Designing a minibinder against a DUF6497 family protein

The target is a DUF6497 family protein from Roseovarius.

Target sequence: MSFLALPSVAEPVTLPSGGQVDLHEILTESGDDAKVTRLRYVTIGYAPDAAGQDSTLRDATFLCQNRALPILSQPTDGQTIIISLADRAAPFGVMDASVAQIFEVFTVRNDTCIWEAF

Starting binder sequence: SEEEIEREADIIFLKHLDILLRRIEAEGGASPAETERRINALVRHLESMYLGISFAETYRRLAAQ

Co-folded model of the target and the binder:
């Protein structure tokens, strides 16, 4: 029996951009077609500035590949992973434009996060 | 209030639209049809992230201006 331990809240993740984030929440929902998993991260000491910055895509890809996939027990081909970064914790689904939030969507195939360009 | 919700939806949509359009520019541009397809994908994802908000309506209203 394998056990995957979540990172402790006292140990932030350092991103390729140099930023640090904490995992705030994991949400999983299943539809008729595919499973959707959301990993909602909060940035520490900065706002995710998505104005023309490719570093956010690189950071989200790192999180999907190196944190989301290991957390998921036996990820299935075709499931969706959504990585979000926000400058503070906020309830999911609540509109608040003062929260600086960006996100990226990935499809899992062969234990790889494939970016869904939009 | 309804006006505040509409204003916040506008701000959120326009912020993400700016990210998308800058991304397209960095890729060397895209056809109008491809750009429209990508904006509609953004709309779908925003509607999944913010419950009870029609970003399709937001897009249509802002495009009419």
């Amino acid at each position: 029996m394998s056990f995957l331990a979540l990172p402790s809240v006292a140990e932030p993740v350092t991103l390729p951009s140099g930023g640090q984030v904490d995992l705030h929440e994991i949400l999983t929902e299943s539809g008729d077609d595919a499973k959707v998993t959301r990993l909602r991260y909060v940035t520490i000491g900065y706002a995710p500035d998505a104005a023309g910055q490719d570093s956010t895509l690189r950071d989200a890809t790192f999180l999907c590949q190196n944190r989301a996939l290991p957390i998921l027990s036996q990820p299935t081909d075709g499931q969706t992973i959504i990585i979000s970064l926000a400058d503070r914790a906020a309830p999911f689904g609540v509109m608040d434009a003062s929260v600086a939030q960006i996100f990226e969507v990935f499809t899992v195939r062969n234990d790889t996060c494939i970016w869904e360009a939009f | 209030s309804e006006e505040e919700i509409e204003r916040e939806a506008d701000i959120i949509f326009l912020k993400h639209l700016d990210i998308l359009l800058r991304r397209i520019e960095a890729e060397g541009g895209a056809s109008p049809a491809e750009t429209e397809r990508r904006i509609n994908a953004l709309v779908r994802h925003l509607e999944s992230m913010y419950l009870g908000i029609s970003f399709a309506e937001t897009y249509r209203r802002l495009a009419a201006q």

All structures and binding effects here are model predictions, and experiments might show something different.

The first candidate is H45Y, in the binder's second helix. This mutant should bind the target much less avidly than the running best, which for now is the starting design. H45 rests against the target's F103, V105 and F118. Tyrosine reaches the same residues, but the binder settles into a different pose. One reading is that this hydrophobic patch has too little room for the larger ring unless the binder shifts. H45 stays.

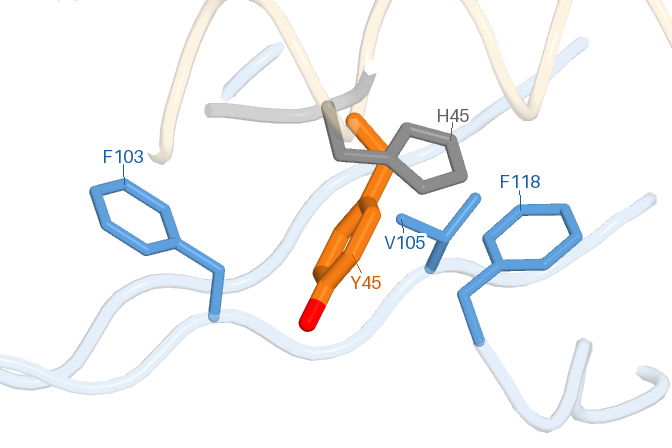
Close-up of H45Y with target residues F103, V105 and F118, showing the old side chain in gray, the new one in orange and the target's residues in blue. Each close-up shows one of several predicted models, with close polar atoms joined by dashes; the description keeps to bonds found in a majority of the models.

The next candidate combines A9N, H16E and R23I in the first helix with M49F in the second. With these in place, the binder is predicted to bind far more loosely. In the running best, A9 touches the target's M95, H16 hydrogen-bonds to the backbone of Q101 and leans on F103, and R23 forms a salt bridge with E104 while lying against W115. M49 contacts the target's F103 and G93. The variant has no reliable placement, so its contacts cannot be read. Isoleucine cannot keep the salt bridge, but any of the changes could be responsible, and all are dropped.

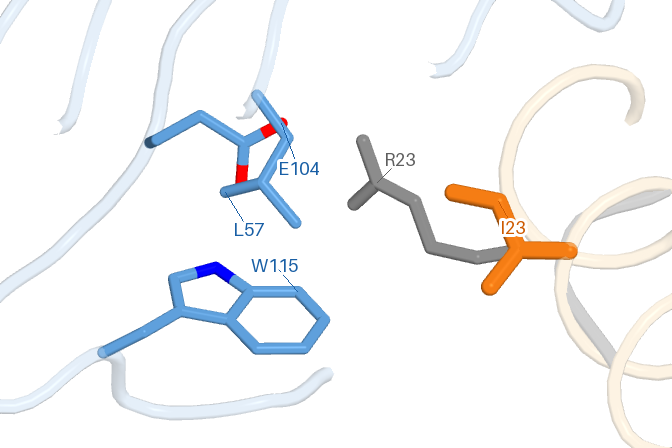
Close-up of R23I with target residues L57, E104 and W115, with the variant laid onto the earlier design's pose.

For R22N, in the first helix, the takeaway is that predicted binding holds steady. Neither arginine nor asparagine keeps a lasting contact with the target here, which probably explains why removing the charge matters so little. Elsewhere, the binder's A9 loses touch with the target's M95 at no evident cost. The running best keeps R22.

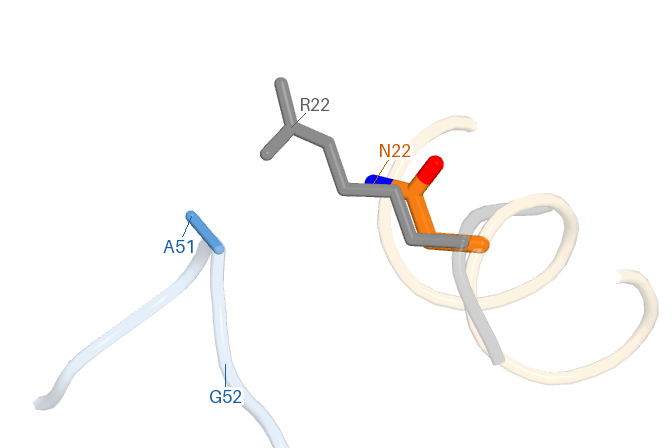
Close-up of R22N with target residues A51 and G52.

The binder with R38V, in its second helix, is expected to underperform the running best. The binder's R38 lies against the target's last residue, F118, and hydrogen-bonds to its backbone. Valine still touches F118 but has no side-chain donor for that bond, and the binder's L42 also loses its contact with F118. A long, polar side chain seems useful for holding this end of the target, and the arginine is retained.

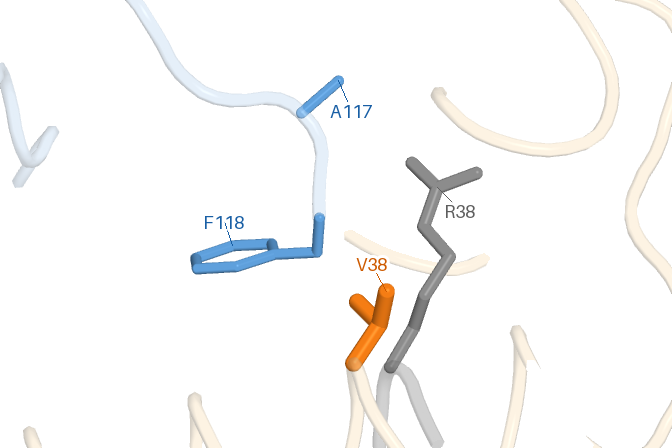
Close-up of the binder's R38V with target residues A117 and F118.

The computed affinity of the E8T variant, set against the running best, comes out about even. E8, early in the first helix, lies against the target's M95 and A97 and hydrogen-bonds to the backbone of A97, but it also sits near the negative charge of D96. Threonine keeps the packing while shedding both the hydrogen bond and the like-charge pairing. These may offset each other, or both may be minor. E8 remains.

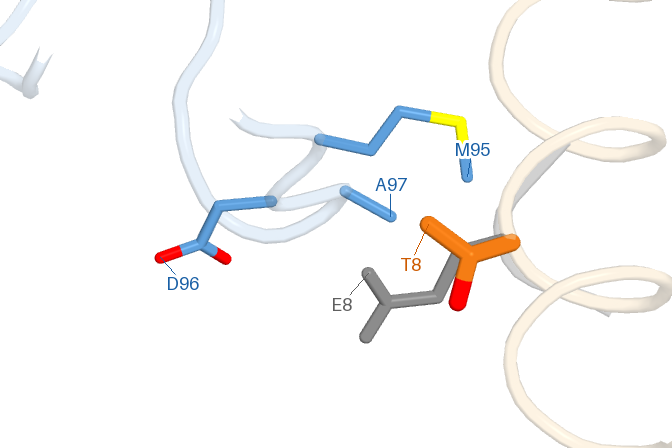
Close-up of E8T with target residues M95, D96 and A97.

Next come E8D, L46F, M49V and F55Y, spread over all three helices. Together they are predicted to compromise affinity severely. Beforehand, the binder's L46 and M49 both press on the target's F103, while E8 and F55 meet M95. Afterwards the model finds no dependable binding mode. A bulkier residue at 46 and a short, branched one at 49 could spoil the fit around F103, though the effects of the four changes cannot be separated. None is kept.

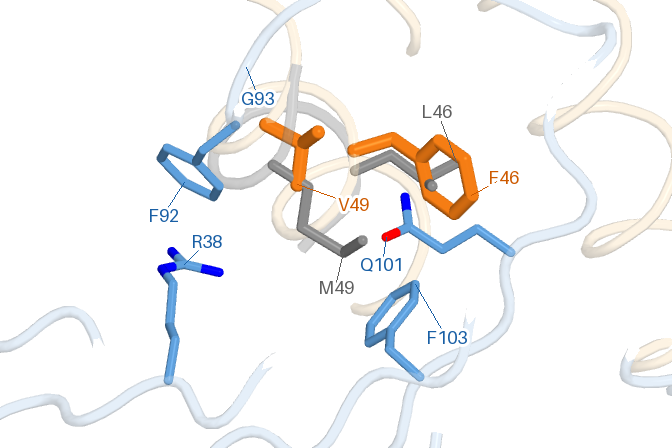
Close-up of M49V and L46F with target residues R38, F92, G93, Q101 and F103, with the variant laid onto the earlier design's pose.

A mutant carrying E8Y, A9V, I19V and I53E should bind the target far less avidly than the running best. The binder's E8 and A9, along with I53 in the loop after the second helix, all contact the target's M95, whereas I19 only grazes I102. How the variant would sit on the target is uncertain. Adding bulk on one side of M95 and a charge on another could disturb its largely nonpolar surroundings, but that is an inference about the group. The running best is unchanged.

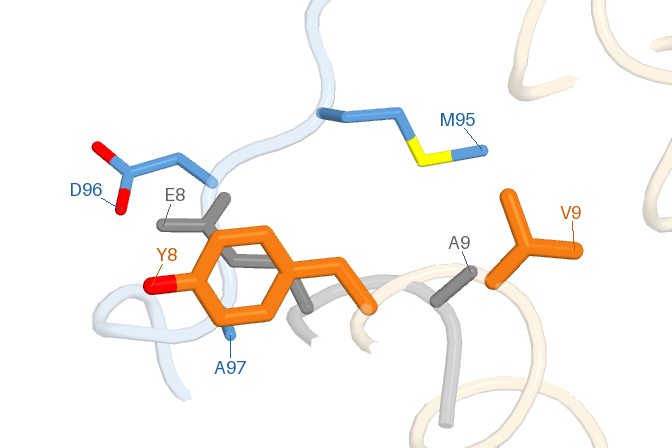
Close-up of E8Y and A9V with target residues M95, D96 and A97.

With I5A, near the start of the first helix, the binder is modelled to bind about as before. Isoleucine only brushes the target's M95, and alanine does the same. The position appears to lie at the rim of the interface, where trimming a hydrophobic side chain gives up little. The change is not taken forward.

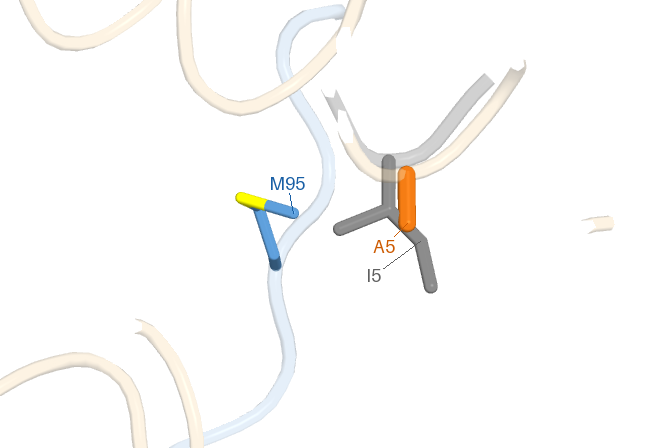
Close-up of I5A with target residue M95.

For M49E, at the end of the second helix, the prediction is that binding improves. M49 rests on the target's F103 and makes a backbone-to-backbone hydrogen bond with G93. Glutamate preserves both and adds a salt bridge to the target's R38. Its methylene groups can lie along the aromatic ring while its carboxylate reaches the arginine, which plausibly accounts for the gain. The binder's H45 also picks up the target's I82, and Y50 picks up F103. This candidate becomes the running best.

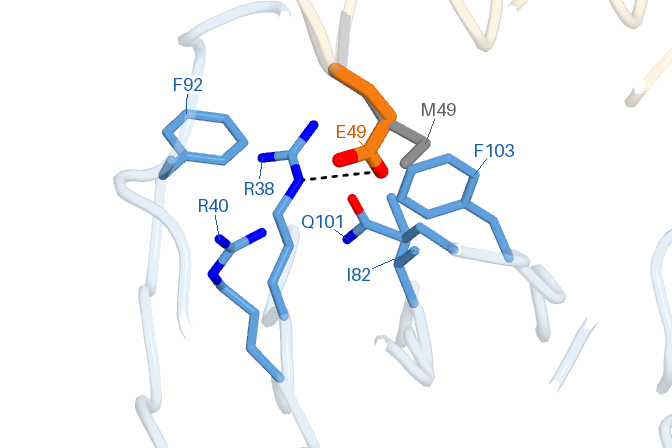
Close-up of M49E with target residues R38, R40, I82, F92, Q101 and F103.

The binder with K15F, in the middle of the first helix, is predicted to outbind the running best. K15 forms a salt bridge with the target's D49. Phenylalanine gives that up and instead lies against D49 and I102, while the binder's D18, I19 and R22 all come into contact with the target's A50. The binder's I5 loses M95, and S48 loses a hydrogen bond to the target's R38. An exposed salt bridge competes with water and is often worth little, so broader packing against this target loop may be the better trade. F15 joins E49 in the running best.

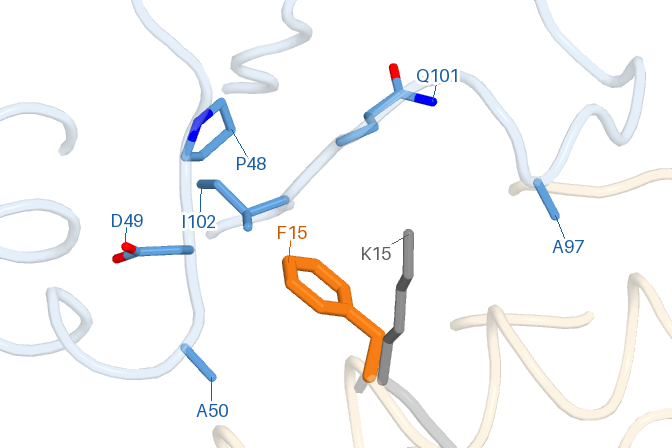
Close-up of K15F with target residues P48, D49, A50, A97, Q101 and I102.

The predicted affinity of the E8Q variant comes out level with the running best. Glutamine keeps the contacts with the target's M95 and A97, including the hydrogen bond to the A97 backbone, and removes the negative charge beside D96. This is a cleaner test of that charge than threonine offers, and it suggests the repulsion costs little. E8 stays.

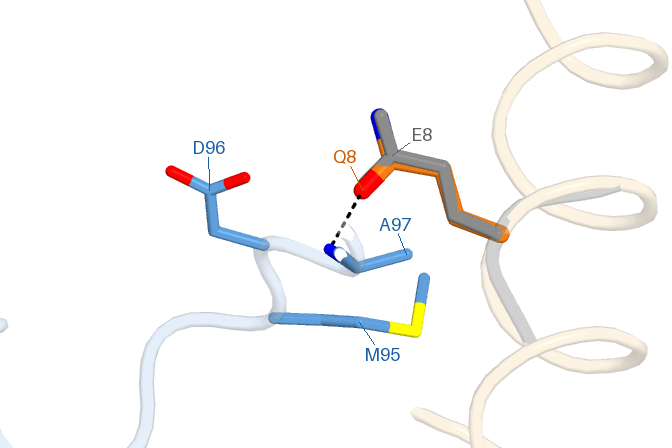
Close-up of E8Q with target residues M95, D96 and A97.

The I5V change is expected to leave affinity essentially intact. Valine settles against the target's M95, which isoleucine hardly reaches. The firmer contact brings no clear benefit, in keeping with the alanine result and with a peripheral role for this position. The running best keeps I5.

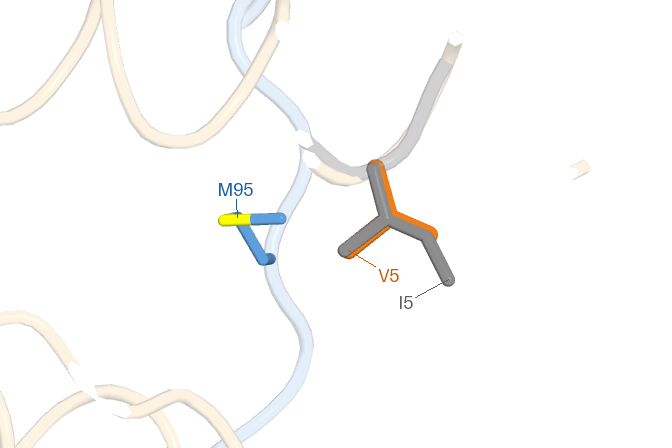
Close-up of I5V with target residue M95.

The following candidate brings together A9M, I11K, R22H and E49D. It should bind much less avidly than the running best. There, the binder's A9 touches the target's M95, I11 touches A97, R22 now lies against A50 and A51, and E49 pairs with the target's R38 while resting on F103. No trustworthy complex emerges for the variant. Aspartate keeps the charge at 49 but may be too short to serve both partners, and methionine at 9 or lysine at 11 could just as well be the problem. All four are discarded.

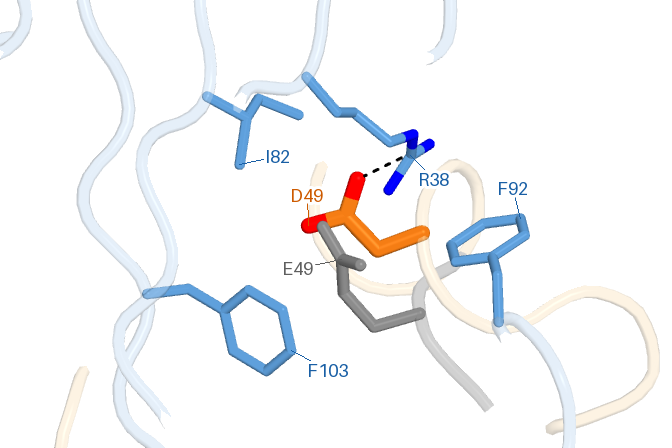
Close-up of E49D with target residues R38, I82, F92 and F103.

Once H45L is made, the binder is computed to hold the target about as tightly as before. In the running best, H45 contacts the target's F103 and F118. Leucine contacts V105 and F118, the binder's L46 takes up F103, and E49 gains packing against the target's R38. Farther away, the binder's R23 loses a hydrogen bond to the backbone of Q53. Alongside the tyrosine result, this suggests that size matters more than aromatic character at 45. The change is not carried forward.

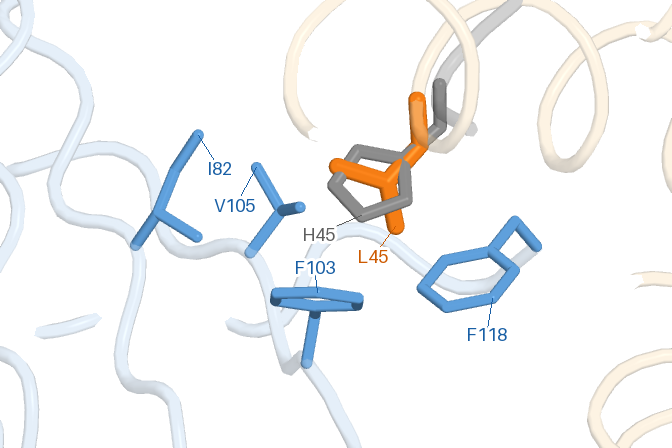
Close-up of H45L with target residues I82, F103, V105 and F118.

For D18P, in the first helix, the takeaway is that predicted binding deteriorates sharply. D18 touches the target's A50, and with proline the binder no longer docks convincingly. Proline lacks the backbone amide hydrogen that a helix needs and tends to kink it. Distortion of the helix carrying F15, H16 and R23 is a likelier cause than loss of the A50 contact alone. D18 is retained.

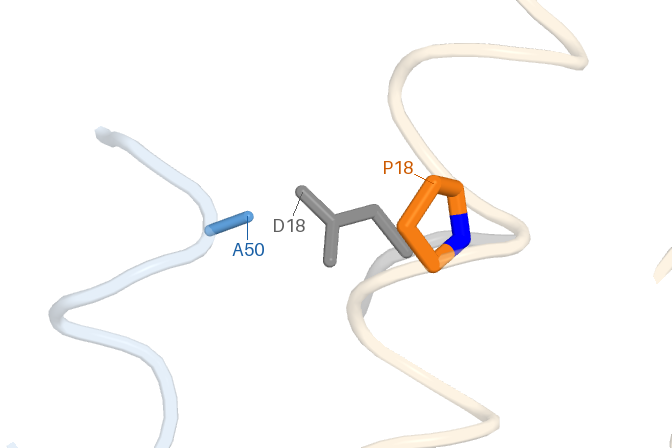
Close-up of D18P with target residue A50, with the variant laid onto the earlier design's pose.

The binder with A41G, L42K and H45N in the second helix and E57A in the third is predicted to outperform the running best. Like leucine, K42 lies along the target's F118, but it also hydrogen-bonds to the backbone of F103. N45 contacts V105 and F118, where histidine contacted F103 and F118, and the binder's L46 gains F103. The binder's R38 moves its packing and backbone hydrogen bond from F118 to A117, and R22 loses the target's A51.

Position 41 only skims F118 either way, and position 57 has no persistent target contact. Lysine is an appealing explanation, since its long chain can pack while its tip donates a hydrogen bond, but no candidate tests it alone. All four changes enter the running best.

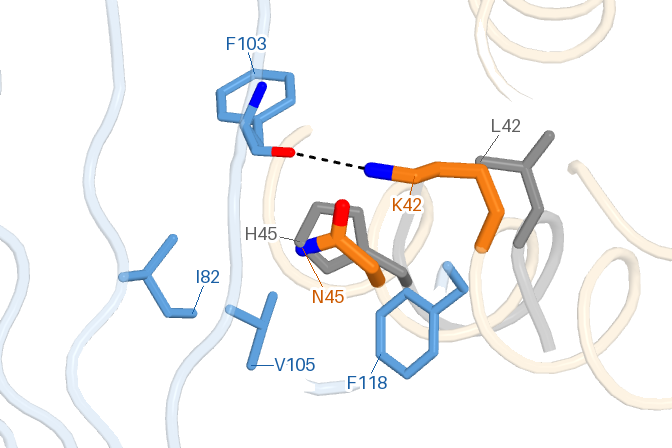
Close-up of H45N and L42K with target residues I82, F103, V105 and F118.

The modelled affinity of the E8A variant comes out even with the running best. Alanine still touches the target's M95 but gives up A97, the backbone hydrogen bond and the charge near D96. Threonine, glutamine and alanine are thus all tolerated, which suggests that little depends on the glutamate's particular chemistry. E8 is left in place.

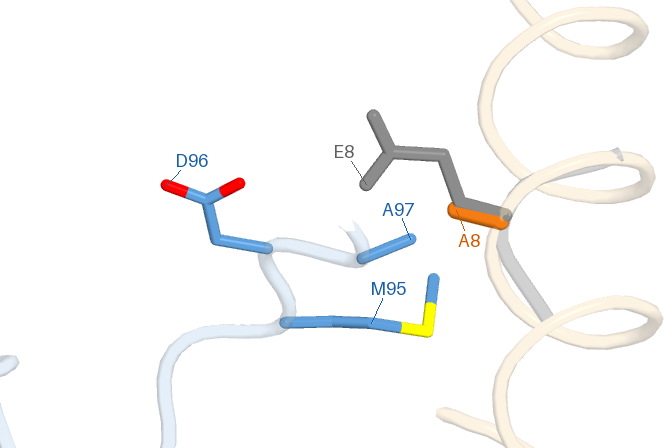
Close-up of E8A with target residues M95, D96 and A97.

The overall best design carries K15F, A41G, L42K, H45N, M49E and E57A. It is predicted to bind far better than the starting design, and its interface is modelled with confidence.

Final binder sequence: SEEEIEREADIIFLFHLDILLRRIEAEGGASPAETERRINGKVRNLESEYLGISFAATYRRLAAQ

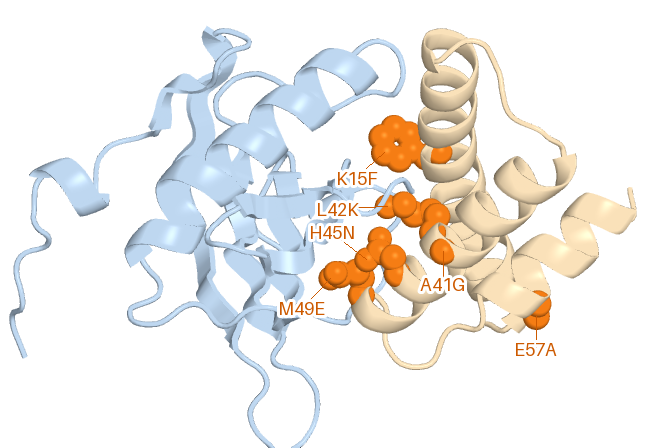
The whole final complex, with the target in pale blue, the binder in pale orange and the side chains that differ from the start as orange spheres.

The predictions favor a binder that covers the target's hydrophobic side chains and places polar groups at their edges. The binder's A9, I11, I12, Y50 and I53 gather around the target's M95 and A97, while H16, L46, E49 and Y50 cover F103. The clearest individual gains come from glutamate at 49, which pairs with the target's R38, and phenylalanine at 15, which lies against the target's D49 and I102.

Near the target's C-terminus, the predictions favor arginine over valine at binder position 38 and a side chain of modest size at 45. Lysine suits 42 in the company of the changes made with it. The binder's R23 keeps its salt bridge to the target's E104, and H16, E49 and L51 hydrogen-bond to the target's backbone, though these bonds are not tested in isolation. Binder positions 5 and 8 tolerate several side chains with no predicted gain. The changes to avoid are tyrosine at 45, valine at 38, proline within the first helix and, judging by the combinations that fare poorly, simultaneous shifts in size or charge around the target's M95 and F103.